Q: The starting design is an antibody Fv against an acyl carrier protein from Actinomycetes.

Target: MSERVPTSTRDEVRQRILDWLGEELGDPHITGADNFLELGGHSMMAIELKTRIAREYGLSIGLADLFQRSISVAVARAEDGKATV

Starting design: VH: DVQLQESGPSLVKPSQTLSLTCSVTGDSRSTRALSWIRKFPGNRLEYMGYVLYGGNAGYNPSLKSRISITRDTSKNQYYLDLNSVTTEDTATYYCANEALHYWGQGTLVTVSA VL: DIVLTQSPATLSVTPGNSVSLSCRASQSIIIALHWYQQKSHESPRLLIKYASTLESGIPSRFSGSGSGTDFTLSINSVETEDFGMYFCQQDLIALKTFGGGTKLEIK

A model of the two together, with the target as the first chain:
């Protein structure tokens, strides 16, 4: 049985994403309010990010949410379990 | 509301450097990364390149020996420099955010002796 | 390089009829394909993102389909305001590319 991912784990995921994007995009001022695409993200990065987070934390971030919403909202809306599109 | 506006010369002589500025007003988080695109006579679009917030840039390989895209975060301005222009560089030049959702109005640059 | 080939180069249509525009990628881009419209004297306008997602404010007569290498933009019951250029664009990788465009003109 899968357990619910705690809120504190989602806070860790958000920070992990912000750290990774900051390094990959050379932008030390990224926050959870930013949108992935507007920062300079692209589809291959989004797939890699989704895959890493699913593997490391058991959260499935929706690609549509990642493209259309803030990073914080996309993480908050992520579902437990395997990565989905 | 985000607005992008291109500015610079409308006429440049062959062999000179074409220099354009993109000024951004409004929500700056939508334009942390910015692209330059041009449209040739005959309606072909060419993606020229991008610059990220931290200054990292990527360029179309067909231009990469001649192009520089930079930014000044304190002015919310982005710059395109295209060296050694020829008449084949005559085009309408656009800036747009990296996601290509917000576009400037475009500026026609004619390269002519 | 990811090359996008659009066909036909020009498409003549009588208003009220439906059309389909093709975009073929030189390699799989999954669903990282977007469609733009550009009318005379205007900047490009995003119509469809990620192959099939209609952009907010775009009329529902526009739709997109496809994945991998073959993509289609469909316009059901073309209106006179739809005439102009249509471009596909990929963002699978950071360096974007555009297709050569399809001109939609009145028959």
């Amino acid at each position: 049985m899968s357990e619910r991912v705690p809120t504190s784990t989602r806070d860790e995921v958000r920070q992990r994403i912000l750290d990774w994007l900051g390094e990959e995009l050379g932008d030390p001022h990224i926050t959870g309010a930013d949108n992935f695409l507007e920062l300079g993200g692209h589809s291959m990065m989004a797939i890699e990010l989704k895959t890493r987070i699913a593997r490391e934390y058991g959260l499935s971030i929706g690609l549509a949410d990642l493209f259309q919403r803030s990073i914080s909202v996309a993480v908050a809306r992520a579902e437990d379990g395997k990565a989905t599109v | 509301d985000v607005q992008l506006q291109e500015s610079g010369p409308s006429l440049v002589k062959p062999s000179q450097t074409l220099s354009l500025t993109c000024s951004v007003t409004g929500d700056s988080r939508s334009t942390r990364a910015l692209s330059w695109i041009r449209k040739f006579p005959g309606n072909r679009l060419e993606y020229m390149g991008y610059v990220l917030y931290g200054g990292n840039a990527g360029y179309n390989p067909s231009l990469k020996s001649r192009i520089s895209i930079t930014r000044d975060t304190s002015k919310n301005q982005y710059y395109l420099d295209l060296n050694s222009v020829t008449t084949e560089d005559t085009a309408t030049y656009y800036c747009a955010n990296e996601a290509l959702h917000y576009w400037g109005q475009g500026t026609l640059v004619t390269v002519s002796a | 390089d990811i090359v996008l080939t659009q066909s036909p180069a020009t498409l003549s249509v009588t208003p009220g009829n439906s059309v389909s525009l093709s975009c073929r990628a030189s390699q799989s881009i999954i669903i990282a394909l977007h469609w733009y419209q550009q009318k005379s004297h205007e900047s490009p306008r995003l119509l469809i993102k990620y192959a099939s997602t209609l952009e907010s404010g775009i009329p529902s007569r526009f739709s997109g389909s496809g994945s991998g290498t073959d993509f289609t933009l469909s316009i059901n019951s073309v209106e006179t305001e739809d005439f102009g250029m249509y471009f596909c664009q990929q963002d699978l990788i950071a360096l974007k590319t555009f297709g050569g465009g399809t001109k939609l003109e009145i028959k």

How does it sit on the target?

A: Every structure and binding outcome here is a computed prediction, not a measurement. HC and LC mark the binder's heavy and light chains, each numbered sequentially. HC Arg29 and Arg32 form salt bridges with target Asp34 and Asp27, respectively. HC Leu52 rests against target Leu25, and HC Ala99 against target Leu37. LC Asp91 and Leu92 hydrogen-bond to the target stretch from His42 to Met44.

Q: What happens with HC L52F?

A: The leucine makes a nonpolar contact with target Leu25. The mutant is predicted to bind far worse, so the starting design remains the reference. No reliable pose emerges, which leaves crowding by the larger ring as only a guess.

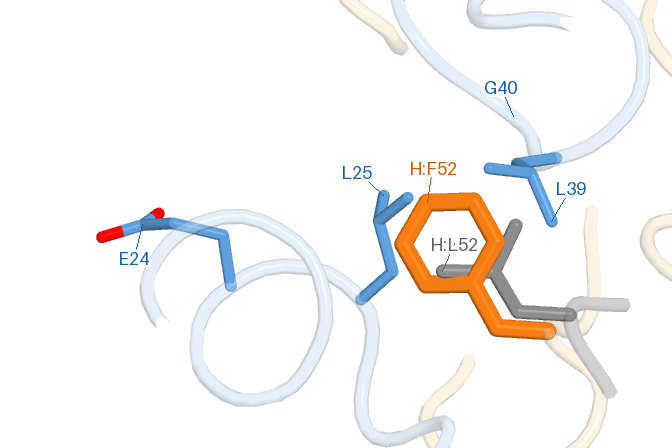
HC L52F near target Leu25 and Leu39, with the old side chain gray, the new one orange and target residues blue. In every panel, a dashed line is a polar contact in that particular model; the discussion ignores those that don't recur across predictions.

Q: And LC Y50H?

A: The tyrosine lies against target Leu37 and Phe67. Histidine is predicted to improve binding and enters the reference. It keeps only the Phe67 contact, while HC Arg32 lets go of target His29. A smaller ring may fit more comfortably, but the contacts do not explain the gain.

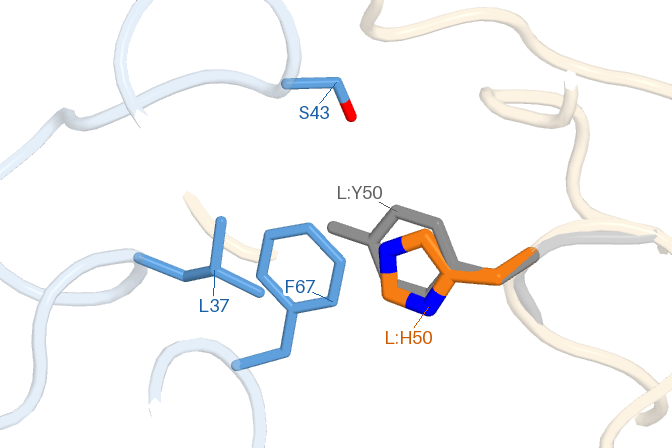
LC Y50H with target Leu37, Ser43 and Phe67.

Q: What about LC K49Y, in the framework?

A: The lysine just grazes target Gln68. This mutant is predicted to bind worse. Tyrosine leans on Gln68 and hydrogen-bonds to it, so the reason for the loss is unclear.

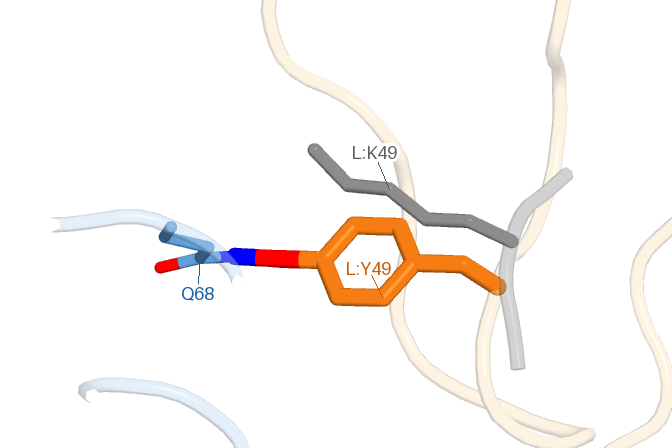
LC K49Y beside target Gln68.

Q: How does HC Y53W fare?

A: This CDR-H2 tyrosine rests on target loop residues Asp27 and His29. Predicted binding is about the same, and tyrosine stays. Tryptophan also reaches target Pro28, but the extra surface apparently adds little.

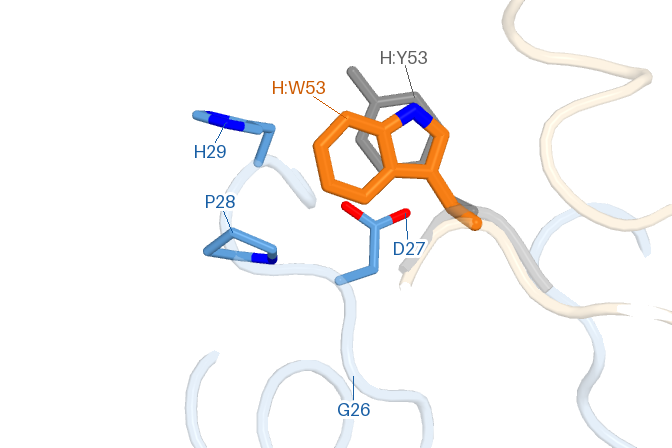
HC Y53W with target Asp27, Pro28 and His29.

Q: What does HC R32K do?

A: The arginine, in CDR-H1, pairs with target Asp27. The mutant is predicted to bind about as well, leaving the reference unchanged. Lysine bridges target Asp27 and Asp34 and touches Leu39, while HC Arg29 shifts its contacts. Either positive side chain seems to suit this acidic patch.

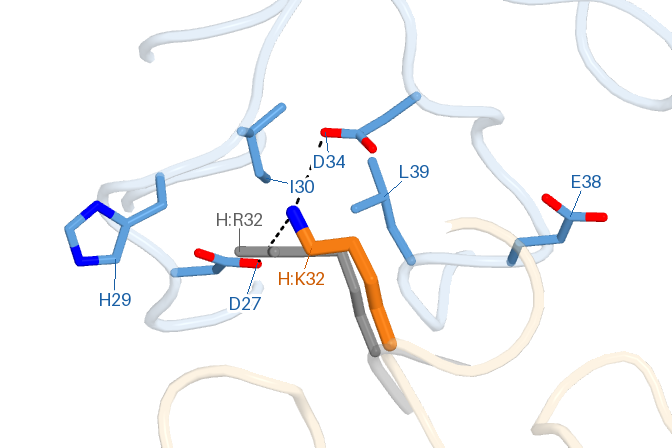
HC R32K with target Asp27, Asp34 and Leu39.

Q: And HC Y53G?

A: This removes the ring lying on target Asp27 and His29. The mutant is predicted to bind better and becomes the reference. Glycine hardly reaches Asp27, and HC Gly54 loses its backbone bond to target Gly26. HC Arg29 trades its bond to target His29 for contacts with Thr31 and Ala33. Since tryptophan is neutral, a ring seems dispensable, and glycine may let the loops settle more favorably.

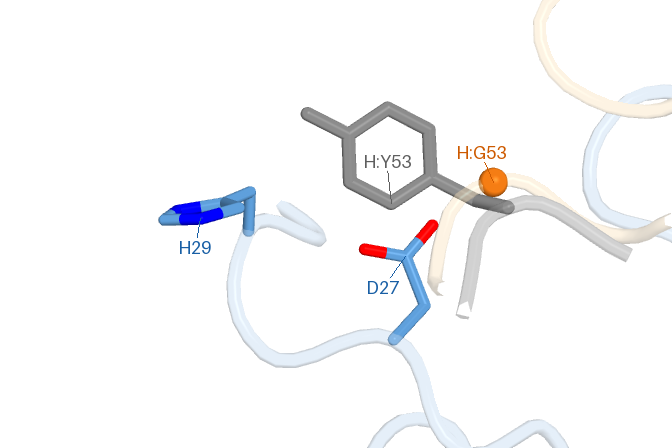
HC Y53G with target Asp27 and His29.

Q: What about HC N56Y, in the same loop?

A: The asparagine hydrogen-bonds to the backbone of target Leu25. The mutation is predicted to impair binding. Tyrosine lies against target Leu25 and Gly26 without that bond, suggesting that packing is a poor substitute here.

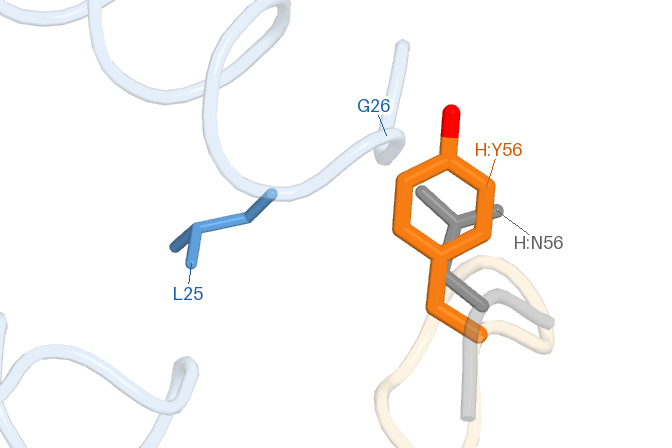
HC N56Y with target Leu25 and Gly26.

Q: What comes of LC D91Y?

A: This CDR-L3 aspartate shares a backbone hydrogen bond with target Ser43. With tyrosine, the design is predicted to bind worse. The bond survives and the ring meets target Leu37, Ser43 and Phe67, but HC Arg29 loses contact with target Ala33. The bulk may disturb how the target sits.

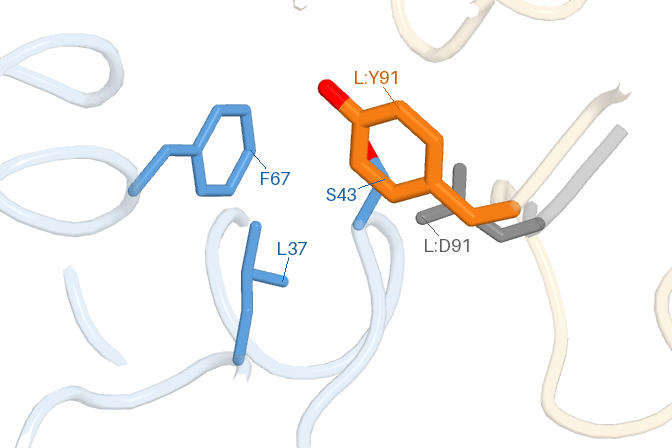
LC D91Y with target Leu37, Ser43 and Phe67.

Q: How about HC A33F?

A: The alanine, in CDR-H1, brushes target Glu38, Leu39 and Gly40. Phenylalanine is predicted to impair binding. It presses on Gly40, and HC Arg32 gains contacts while HC Arg29 loses some. The space is perhaps too tight to take a ring without rearrangement.

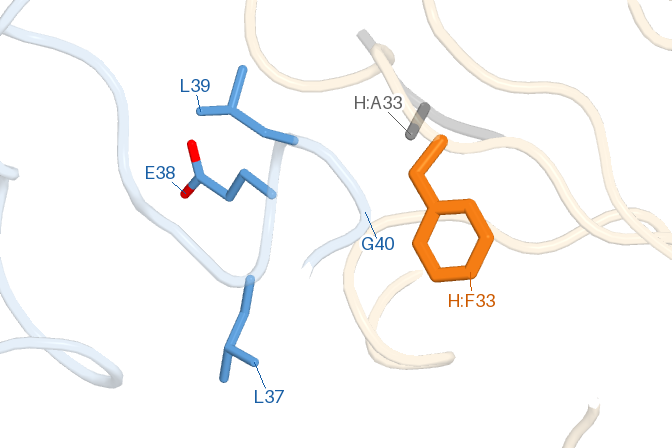
HC A33F with target Glu38, Leu39 and Gly40.

Q: And HC E98N?

A: This CDR-H3 glutamate makes only faint contact with target Leu37 and Gly41's neighbor, Gly40. The mutant is predicted to bind far better and takes over as the reference. Asparagine hydrogen-bonds to the backbone of target Leu37 and Gly41 and nestles against Gly40. HC Ser30 and the HC Ala33 backbone gain bonds to target Glu38, though HC Arg29 loses its bond to target Thr31. The amide probably suits exposed backbone because it both donates and accepts hydrogen bonds. Shedding a negative charge near an acidic surface may also help.

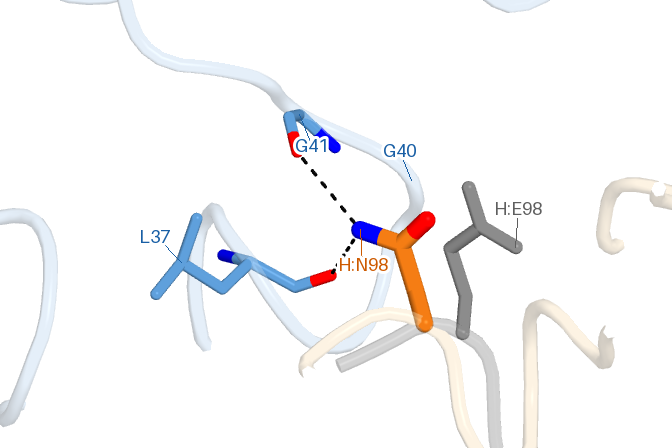
HC E98N with target Leu37, Gly40 and Gly41.

Q: What does LC I93S do?

A: The isoleucine, in CDR-L3, skims target His42. Predicted binding hardly changes, so the mutation is dropped. Serine touches His42 just as lightly, suggesting that neither side chain contributes much.

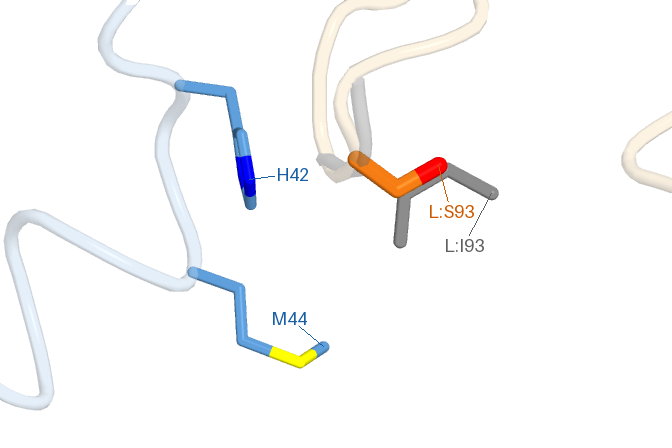
LC I93S with target His42 and Met44.

Q: What about HC S30Y?

A: The serine now hydrogen-bonds to target Glu38. The mutant is predicted to bind similarly and is not kept. Tyrosine packs against Glu38, which gains a bond from HC Asn97, and the salt bridge to target Asp34 passes from HC Arg29 to HC Arg32. These exchanges may cancel out.

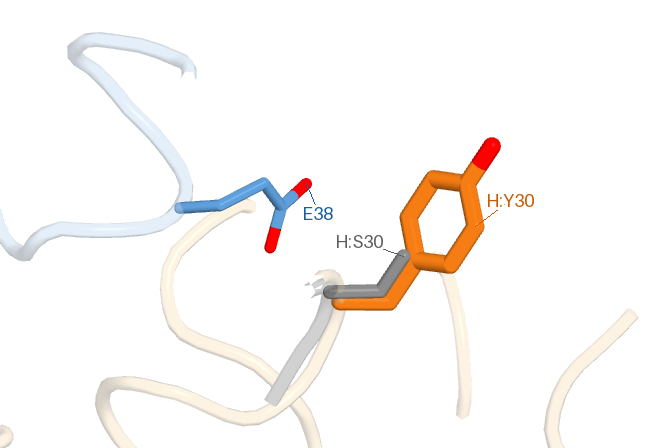
HC S30Y beside target Glu38.

Q: How does HC G54N fare?

A: The glycine sits at the edge of contact with target Gly26 and Asp27. Asparagine is predicted to impair binding, despite touching Gly26 and bonding to its backbone. The contacts do not account for this; possibly CDR-H2 favors a shape that glycine adopts more easily.

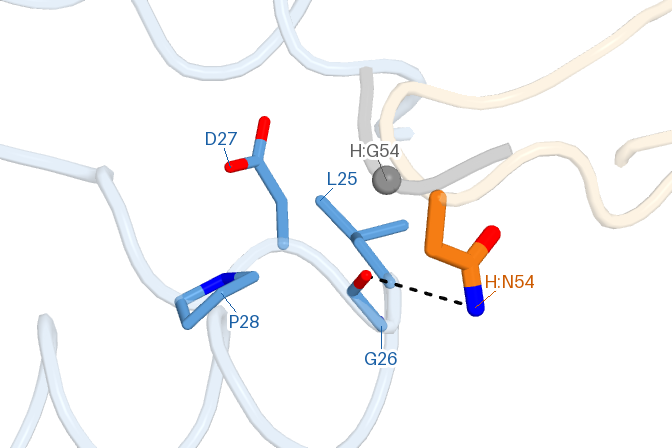
HC G54N with target Gly26 and Asp27.

Q: And LC A32D?

A: This CDR-L1 alanine lightly touches target Ser43. The mutant is predicted to bind far worse. Aspartate packs against Ser43 and hydrogen-bonds to it, while LC Asp91 loses a bond to that serine. Two nearby carboxylates probably repel each other and compete for one partner.

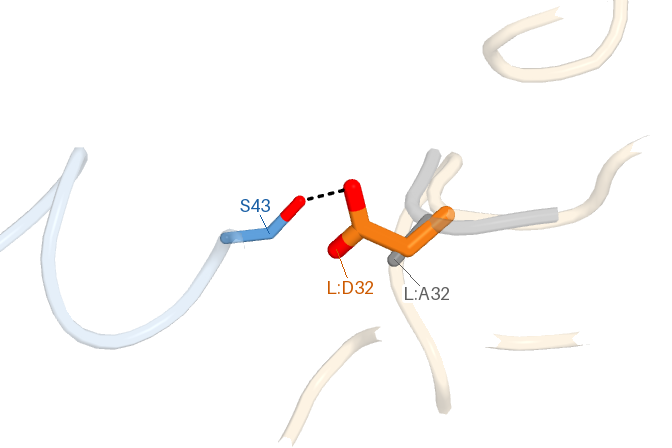
LC A32D beside target Ser43.

Q: What happens with LC A94S?

A: The alanine, in CDR-L3, grazes target His42. Predicted binding is essentially unchanged, and the reference stands. Serine's contact is equally slight, so its hydroxyl seems to add nothing.

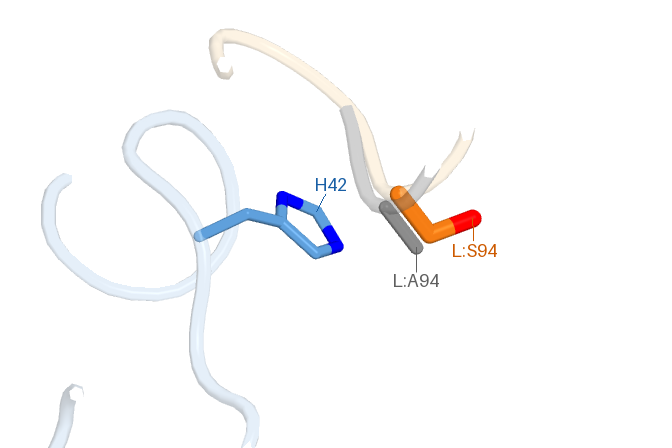
LC A94S beside target His42.

Q: Which design comes out best overall?

A: The one carrying LC Y50H, HC Y53G and HC E98N, which is predicted to bind far better than the start, with a confidently modelled interface.

Its sequence: VH: DVQLQESGPSLVKPSQTLSLTCSVTGDSRSTRALSWIRKFPGNRLEYMGYVLGGGNAGYNPSLKSRISITRDTSKNQYYLDLNSVTTEDTATYYCANNALHYWGQGTLVTVSA VL: DIVLTQSPATLSVTPGNSVSLSCRASQSIIIALHWYQQKSHESPRLLIKHASTLESGIPSRFSGSGSGTDFTLSINSVETEDFGMYFCQQDLIALKTFGGGTKLEIK

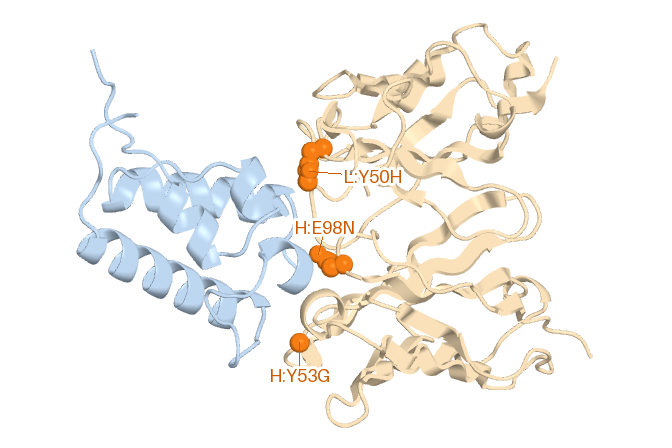
The whole final complex, target pale blue and binder pale orange, with the side chains that differ from the start as orange spheres.

Q: What does this target want from a binder?

A: The predictions favor a neutral amide at HC 98, bonding to the target backbone at Leu37 and Gly41, with HC Ser30 and Ala33 holding target Glu38. Positive side chains at HC 29 and 32 meet target Asp34 and Asp27, and lysine serves as well as arginine at HC 32. HC Leu52, HC Ala99 and LC His50 cover target Leu25, Leu37 and Phe67, while LC Asp91 and Leu92 hold target His42 to Met44, largely through backbone bonds. CDR-H2 does best with glycines at HC 53 and 54 and asparagine at HC 56.

The predictions disfavor the aromatic replacements at HC 33, 52 and 56 and LC 49 and 91, as well as an added negative charge at LC 32. Compact, well-placed side chains appear to suit this surface better than extra bulk.